The target was a molybdopterin biosynthesis enzyme.

Target sequence: MKFRIACIVLSDRAAAGEREDACLPIFRARLEPIYEIVRALVIPDEPAALQAELIDLADAERVDCILTSGGTGLAPRDRTPQATAAILDYEVPGIAEAIRAAALPRVRTAMLSRALAGVRHRTLIVNLPGSPRAVAESLDVFLPTLPHALELLSERPTDHA

Starting nanobody (VHH), numbered sequentially along the chain: ELQLVESGGGLVQAGGSLTVSCAASGFDFSSSIMGWSRQAPGKERELVAAILSSGIIPYADTVKGRFTISRDNAKNTLYLQMNSLKPEDTAMYYCAKRIQEGSGAYLYWGQGTQVTVSG

All structures and outcomes were computed rather than measured, with each change judged by comparing the scores of predicted interfaces.

## Design 1: position 54

Changing Ser54 to Tyr in the binder's CDR2 gave a predicted gain. Serine had only grazed target Ala60, whereas tyrosine lay against Ala60 and Glu61 and hydrogen-bonded to the latter. Nearby, binder Ser53 gained hydrogen bonds to target Asp56, while binder Leu52 lost contact with Ala60. The larger side chain may have helped seat the loop at the end of this target helix. This design became the parent.

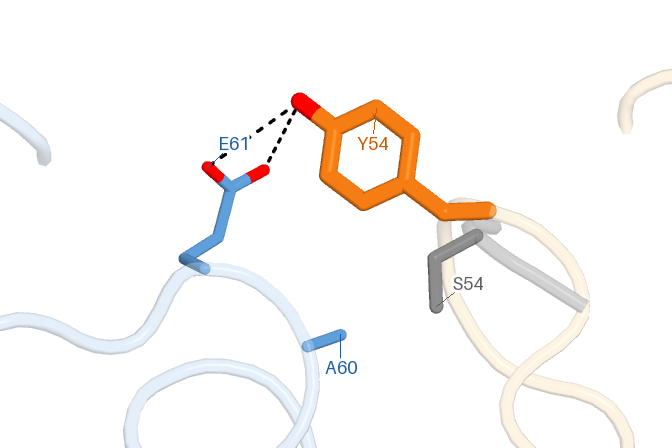
Ser54 to Tyr, with the old side chain in gray, the new one in orange, and target Ala60 and Glu61 in blue. In every panel, a dashed line is a polar contact in that particular model; the discussion ignores those that don't recur across predictions.

## Design 2: position 28

Asp28 to Thr, in CDR1, left the score essentially unchanged. Neither residue made lasting contact with the target, which probably explains why removing the charge mattered so little. The parent was kept.

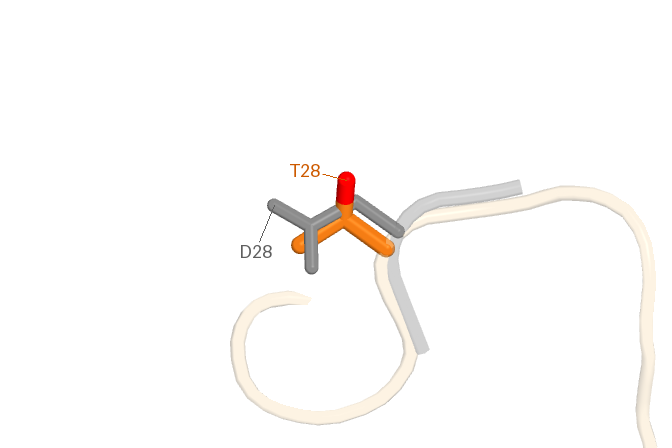
Asp28 to Thr, with no target residue near enough to be drawn.

## Design 3: position 56

Changing Ile56 to Ser in CDR2 caused a large predicted loss. Isoleucine had rested against target Ala60, and with serine the binder could not be placed reliably. A small polar group was presumably a poor substitute for hydrocarbon beside an alanine methyl.

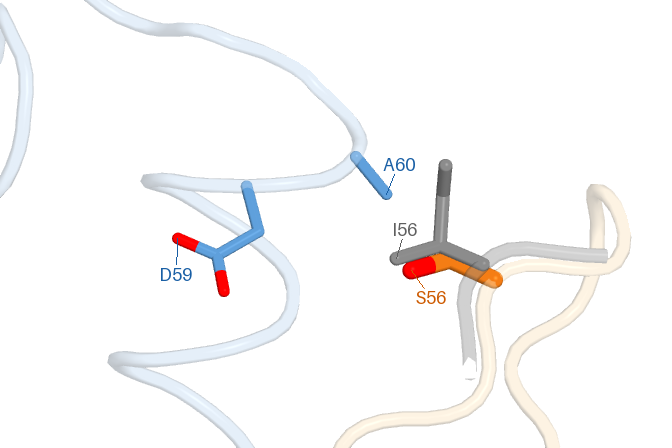
Ile56 to Ser, beside target Asp59 and Ala60.

## Design 4: position 105

With Ala105 changed to Val in CDR3, the design was inferior by the score. Valine preserved alanine's contact with target Leu41 and its backbone hydrogen bond to Val42, and it also reached Ile43. However, binder Gln100 lost contact with Leu41. The branched side chain may have crowded the place where CDR3 paired with the target strand, outweighing the added contact.

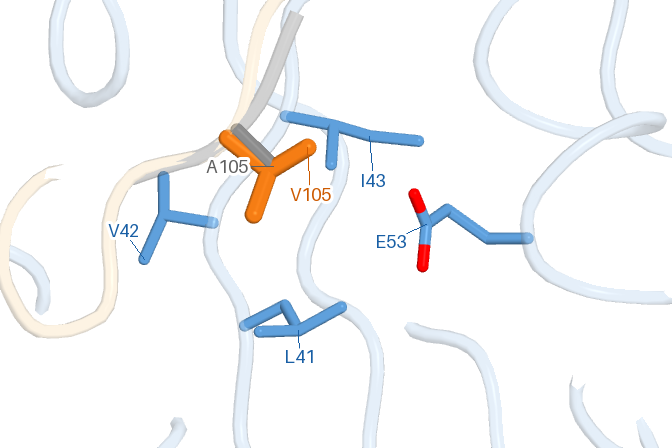
Ala105 to Val, with target Leu41, Val42, Ile43 and Glu53.

## Design 5: position 52

A large predicted loss followed the change of Leu52 to Asp in CDR2. Leucine had lain against target Ile55 and Asp56, but the variant had no dependable modelled position. Aspartate probably both removed nonpolar packing and brought a negative charge toward the target's own carboxylate.

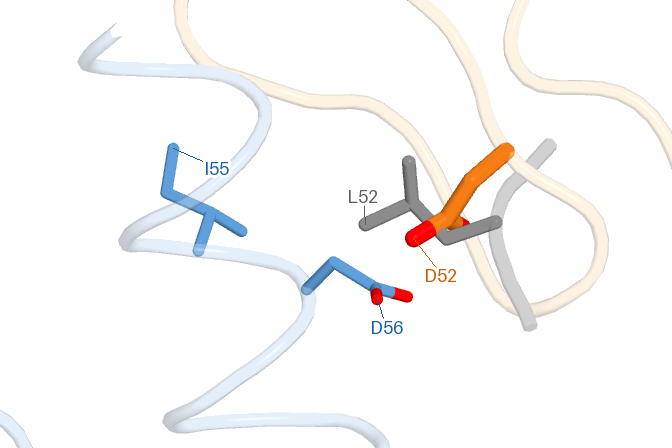
Leu52 to Asp, near target Ile55 and Asp56.

## Design 6: position 56

Ile56 to Ala was inferior to the parent by the score. Like isoleucine, alanine touched target Ala60, although it offered less surface. The loss was smaller than with serine, suggesting that both nonpolar character and size counted here.

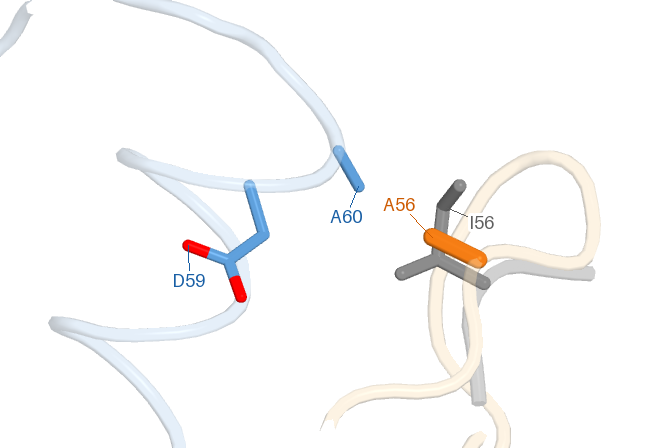
Ile56 to Ala, shown with target Asp59 and Ala60.

## Design 7: position 107

Shortening Leu107 to Val in CDR3 produced a large predicted loss. Leucine had contacted target Ala48 and Ala49, and valine met only Ala49. Alanines project little from a helix, so a short residue branched close to its backbone may have lacked the bulk to fill the space above them.

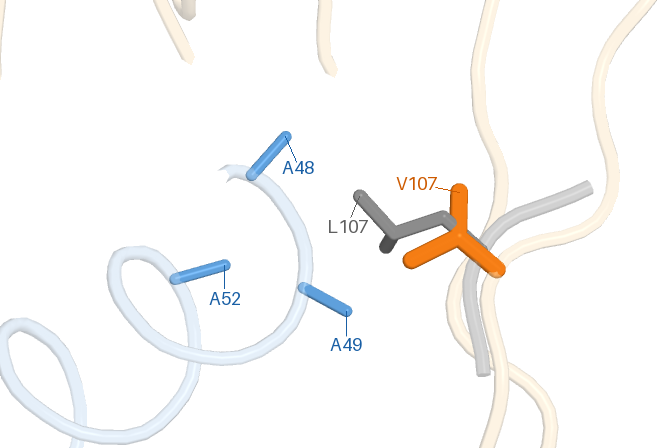
Leu107 to Val, opposite target Ala48, Ala49 and Ala52.

## Design 8: position 98

Changing Arg98 to Gly in CDR3 made the design far inferior by the score. Arginine had leaned on target Glu53 and formed a salt bridge with it, despite the like charge of target Arg39 nearby. With glycine, the arrangement of the complex was uncertain. Loss of the ion pair was a likely cause, although glycine may also have loosened the loop.

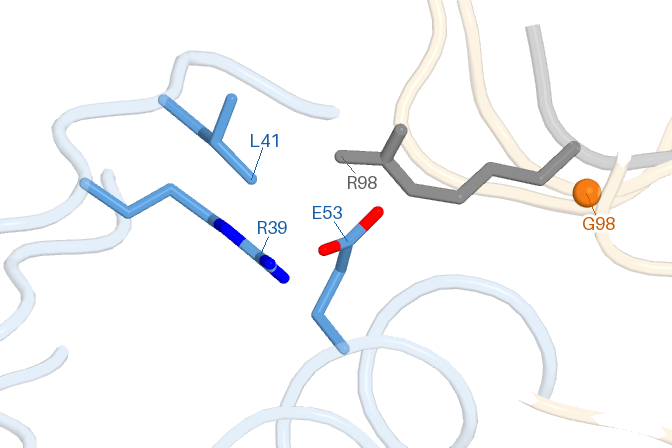
Arg98 to Gly, overlaid on the parent's pose, with target Arg39, Leu41 and Glu53.

## Design 9: positions 105 and 107

Together, Ala105 to Phe and Leu107 to Met gave a large predicted loss. In the parent, alanine had met target Leu41 and Val42, and leucine had covered target Ala48 and Ala49. No trustworthy placement emerged for the variant. Crowding by phenylalanine would agree with the valine result at 105, but neither change was tested alone.

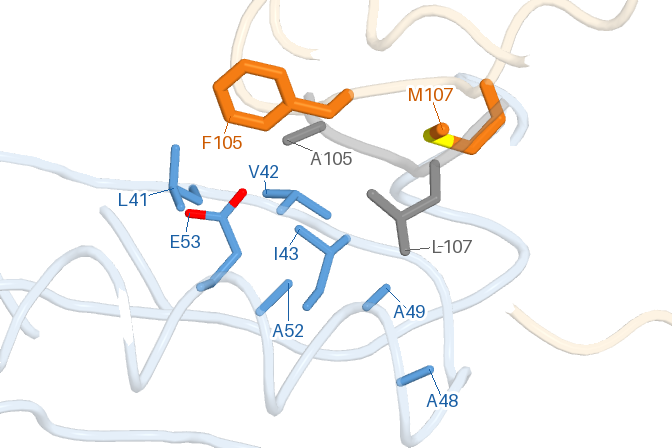
Ala105 to Phe and Leu107 to Met, with target residues including Leu41, Val42, Ala48 and Ala49.

## Design 10: position 52

Leu52 to Phe proved far inferior by the score. The ring kept contact with target Asp56 but exchanged Ile55 for Ala52 and Glu53, and the binder adopted a different pose. Hydrophobicity alone was apparently insufficient, perhaps because a broad, rigid ring could not fit where leucine had.

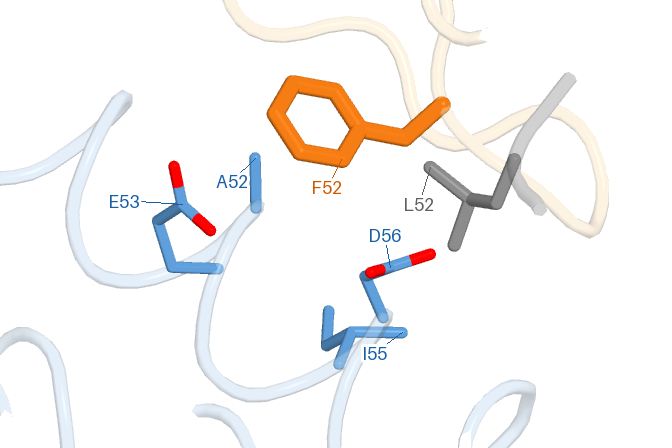
Leu52 to Phe, with target Ala52, Glu53, Ile55 and Asp56.

## Design 11: positions 100 and 107

Combining Gln100 to Asn with Leu107 to Met in CDR3 led to a large predicted loss. Glutamine had touched target Leu41, and leucine target Ala48 and Ala49, but the new complex could not be modelled with confidence. Asparagine has less reach and methionine more flexibility than the residues they replaced. Its presence in design 9 as well cast suspicion on methionine without isolating its effect.

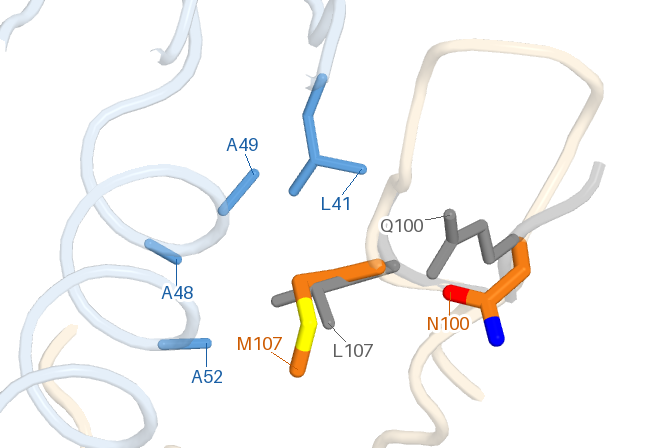
Gln100 to Asn and Leu107 to Met, overlaid on the parent's pose, with target Leu41, Ala48, Ala49 and Ala52.

## Design 12: positions 100 and 105

The design carrying Gln100 to Glu and Ala105 to Ser was far inferior by the score. Both original residues had contacted target Leu41, and the variant's position was left unresolved. Adding a charge and a hydroxyl may have made this nonpolar patch costlier to bury, though the two effects could not be separated.

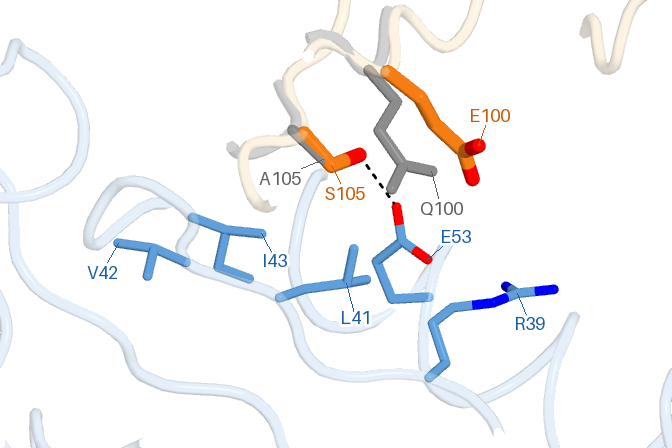
Gln100 to Glu and Ala105 to Ser, with target Arg39, Leu41, Val42, Ile43 and Glu53.

## Design 13: position 104

Changing Gly104 to Arg in CDR3 brought a predicted gain. Glycine had scarcely reached target Val42, whereas arginine extended to target Ala15 and Gly17, where a helix gave way to a loop. Its length probably let CDR3 engage additional surface. This design, carrying Tyr54 and Arg104, became the parent.

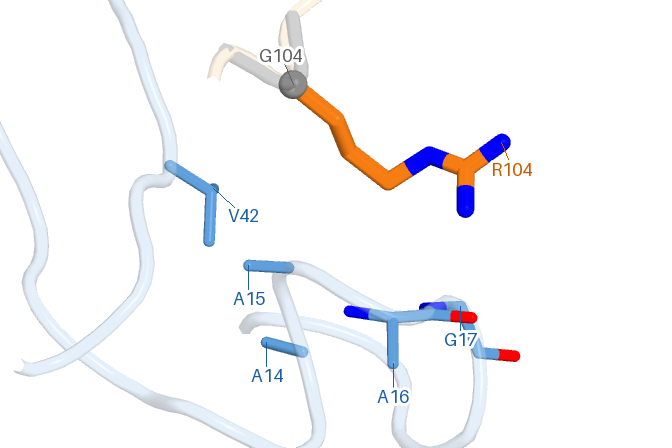
Gly104 to Arg, with target Ala14, Ala15, Ala16, Gly17 and Val42.

## Design 14: positions 54 and 104

Tyr54 to Leu together with Arg104 to Lys scored about level with the parent. Leucine retained target Ala60 but lost the packing and hydrogen bond with Glu61, while lysine retained target Ala15 but lost Gly17. Unless the changes offset each other, those lost contacts were dispensable. Tyr54 and Arg104 were kept.

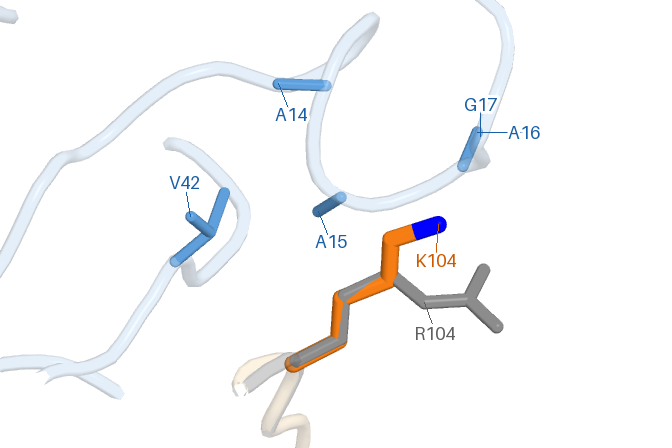
Arg104 to Lys, with target Ala14, Ala15, Ala16, Gly17 and Val42.

## Design 15: positions 57 and 107

With Ile57 changed to Ala in CDR2 and Leu107 to Tyr in CDR3, the design was superior by the score. Neither residue at 57 made lasting contact with the target. Tyrosine touched only target Ala49, where leucine had also touched Ala48.

The binder shifted, however, bringing its framework Leu47 against target Glu46 and Ala48, with a backbone hydrogen bond to Glu46. In exchange, binder Glu44 lost its salt bridge to target Arg79, and binder Ser53 lost its hydrogen bonds to target Asp56. The gain may have come from this reseating, which could not be assigned to either change alone. Both were carried into the new parent.

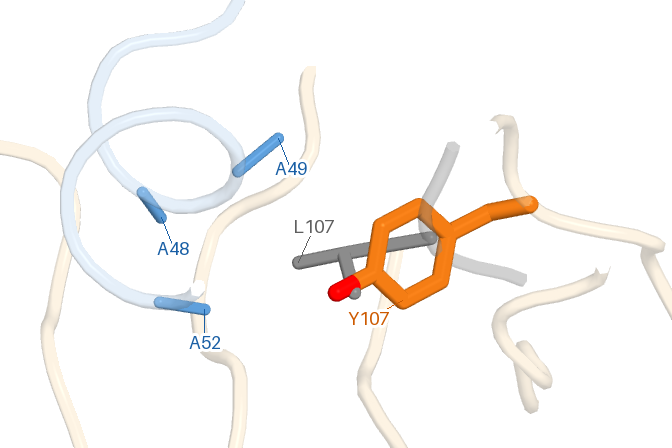
Leu107 to Tyr, beside target Ala48, Ala49 and Ala52.

## Design 16: position 54

Changing Tyr54 to His made no appreciable difference to the score. Tyrosine had rested on target Ala60, and histidine held no steady contact, although binder Ile33 now met target Asp56. Either that contact compensated or position 54 mattered little in the shifted pose. The parent was retained.

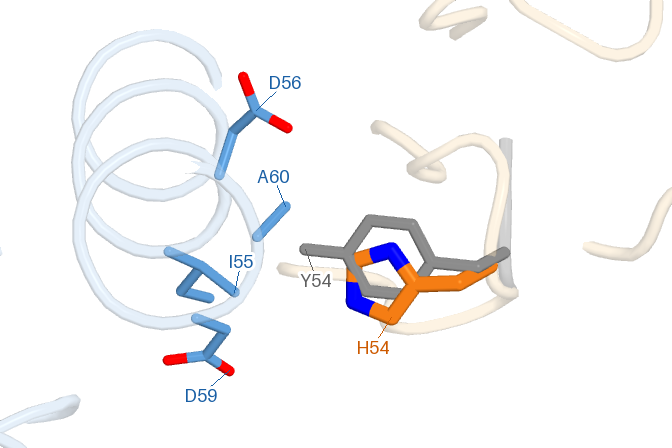
Tyr54 to His, with target Ile55, Asp56, Asp59 and Ala60.

## Design 17: positions 50 and 52

Ala50 to Gly and Leu52 to Tyr, both in CDR2, resulted in a large predicted loss. Glycine gave up alanine's marginal contact with target Ala48 and Ala52, while tyrosine met target Ala52 and Asp56 as leucine had. The pose shifted, so that binder Pro58 gained target Ile55 but binder Leu47 lost its hold on target Glu46 and Ala49. Displacement by the ring would agree with the phenylalanine result, although glycine may have contributed.

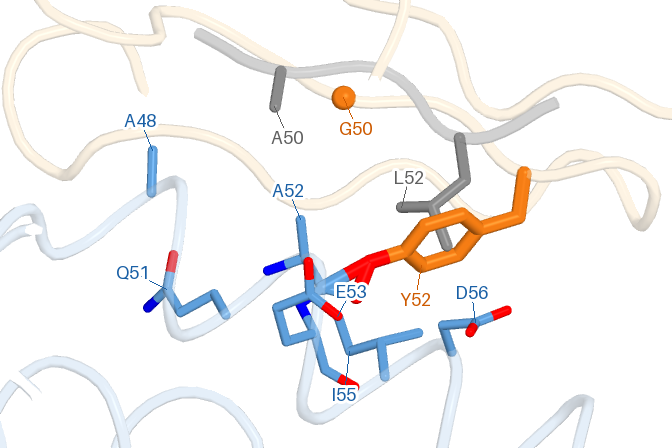
Ala50 to Gly and Leu52 to Tyr, with target residues including Ala48, Ala52, Ile55 and Asp56.

## What the predictions favored

Design 15 ranked highest and was far superior to the starting nanobody by the score. It carried Ser54 to Tyr, Ile57 to Ala, Gly104 to Arg and Leu107 to Tyr, and its interface was predicted with confidence.

Final sequence: ELQLVESGGGLVQAGGSLTVSCAASGFDFSSSIMGWSRQAPGKERELVAAILSYGIAPYADTVKGRFTISRDNAKNTLYLQMNSLKPEDTAMYYCAKRIQEGSRAYYYWGQGTQVTVSG

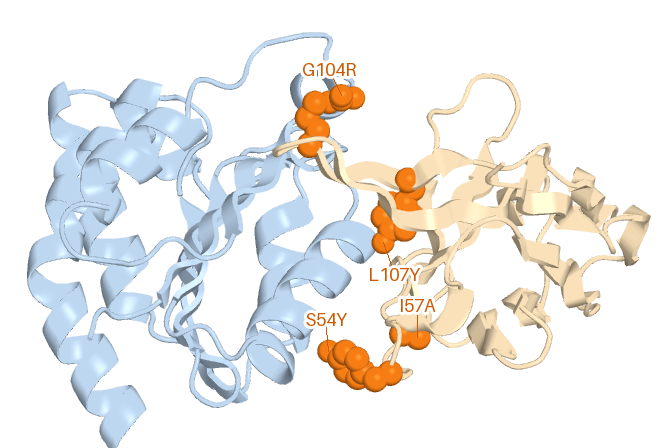
The whole final complex, with the target in pale blue, the binder in pale orange, and side chains that differ from the start as orange spheres.

The predictions favored a binder that covered the target helix running from Ala48 to Ala60 with mostly nonpolar side chains. In CDR2, this meant leucine at 52, a sizeable aliphatic residue such as isoleucine at 56 and, less strictly, something larger than serine at 54. Position 107 called for bulk over target Ala49, supplied by leucine or, alongside Ala57, by tyrosine. Binder Arg98 added a salt bridge to Glu53 on the same helix. In the final pose the framework also took part, with Leu47 against target Glu46, Ala48 and Ala49, and binder Asp61 paired with target Arg79.

Beside the helix, the predictions favored backbone hydrogen bonds from binder Ser103 and Ala105 to target Val42, with alanine kept at 105 and a long side chain such as arginine at 104 reaching target Ala15. They disfavored an acidic or aromatic residue at 52, smaller residues at 56, glycine at 98, and valine at 105 or 107. Methionine at 107 and replacements of Gln100 also fared poorly, although only in combination with other changes.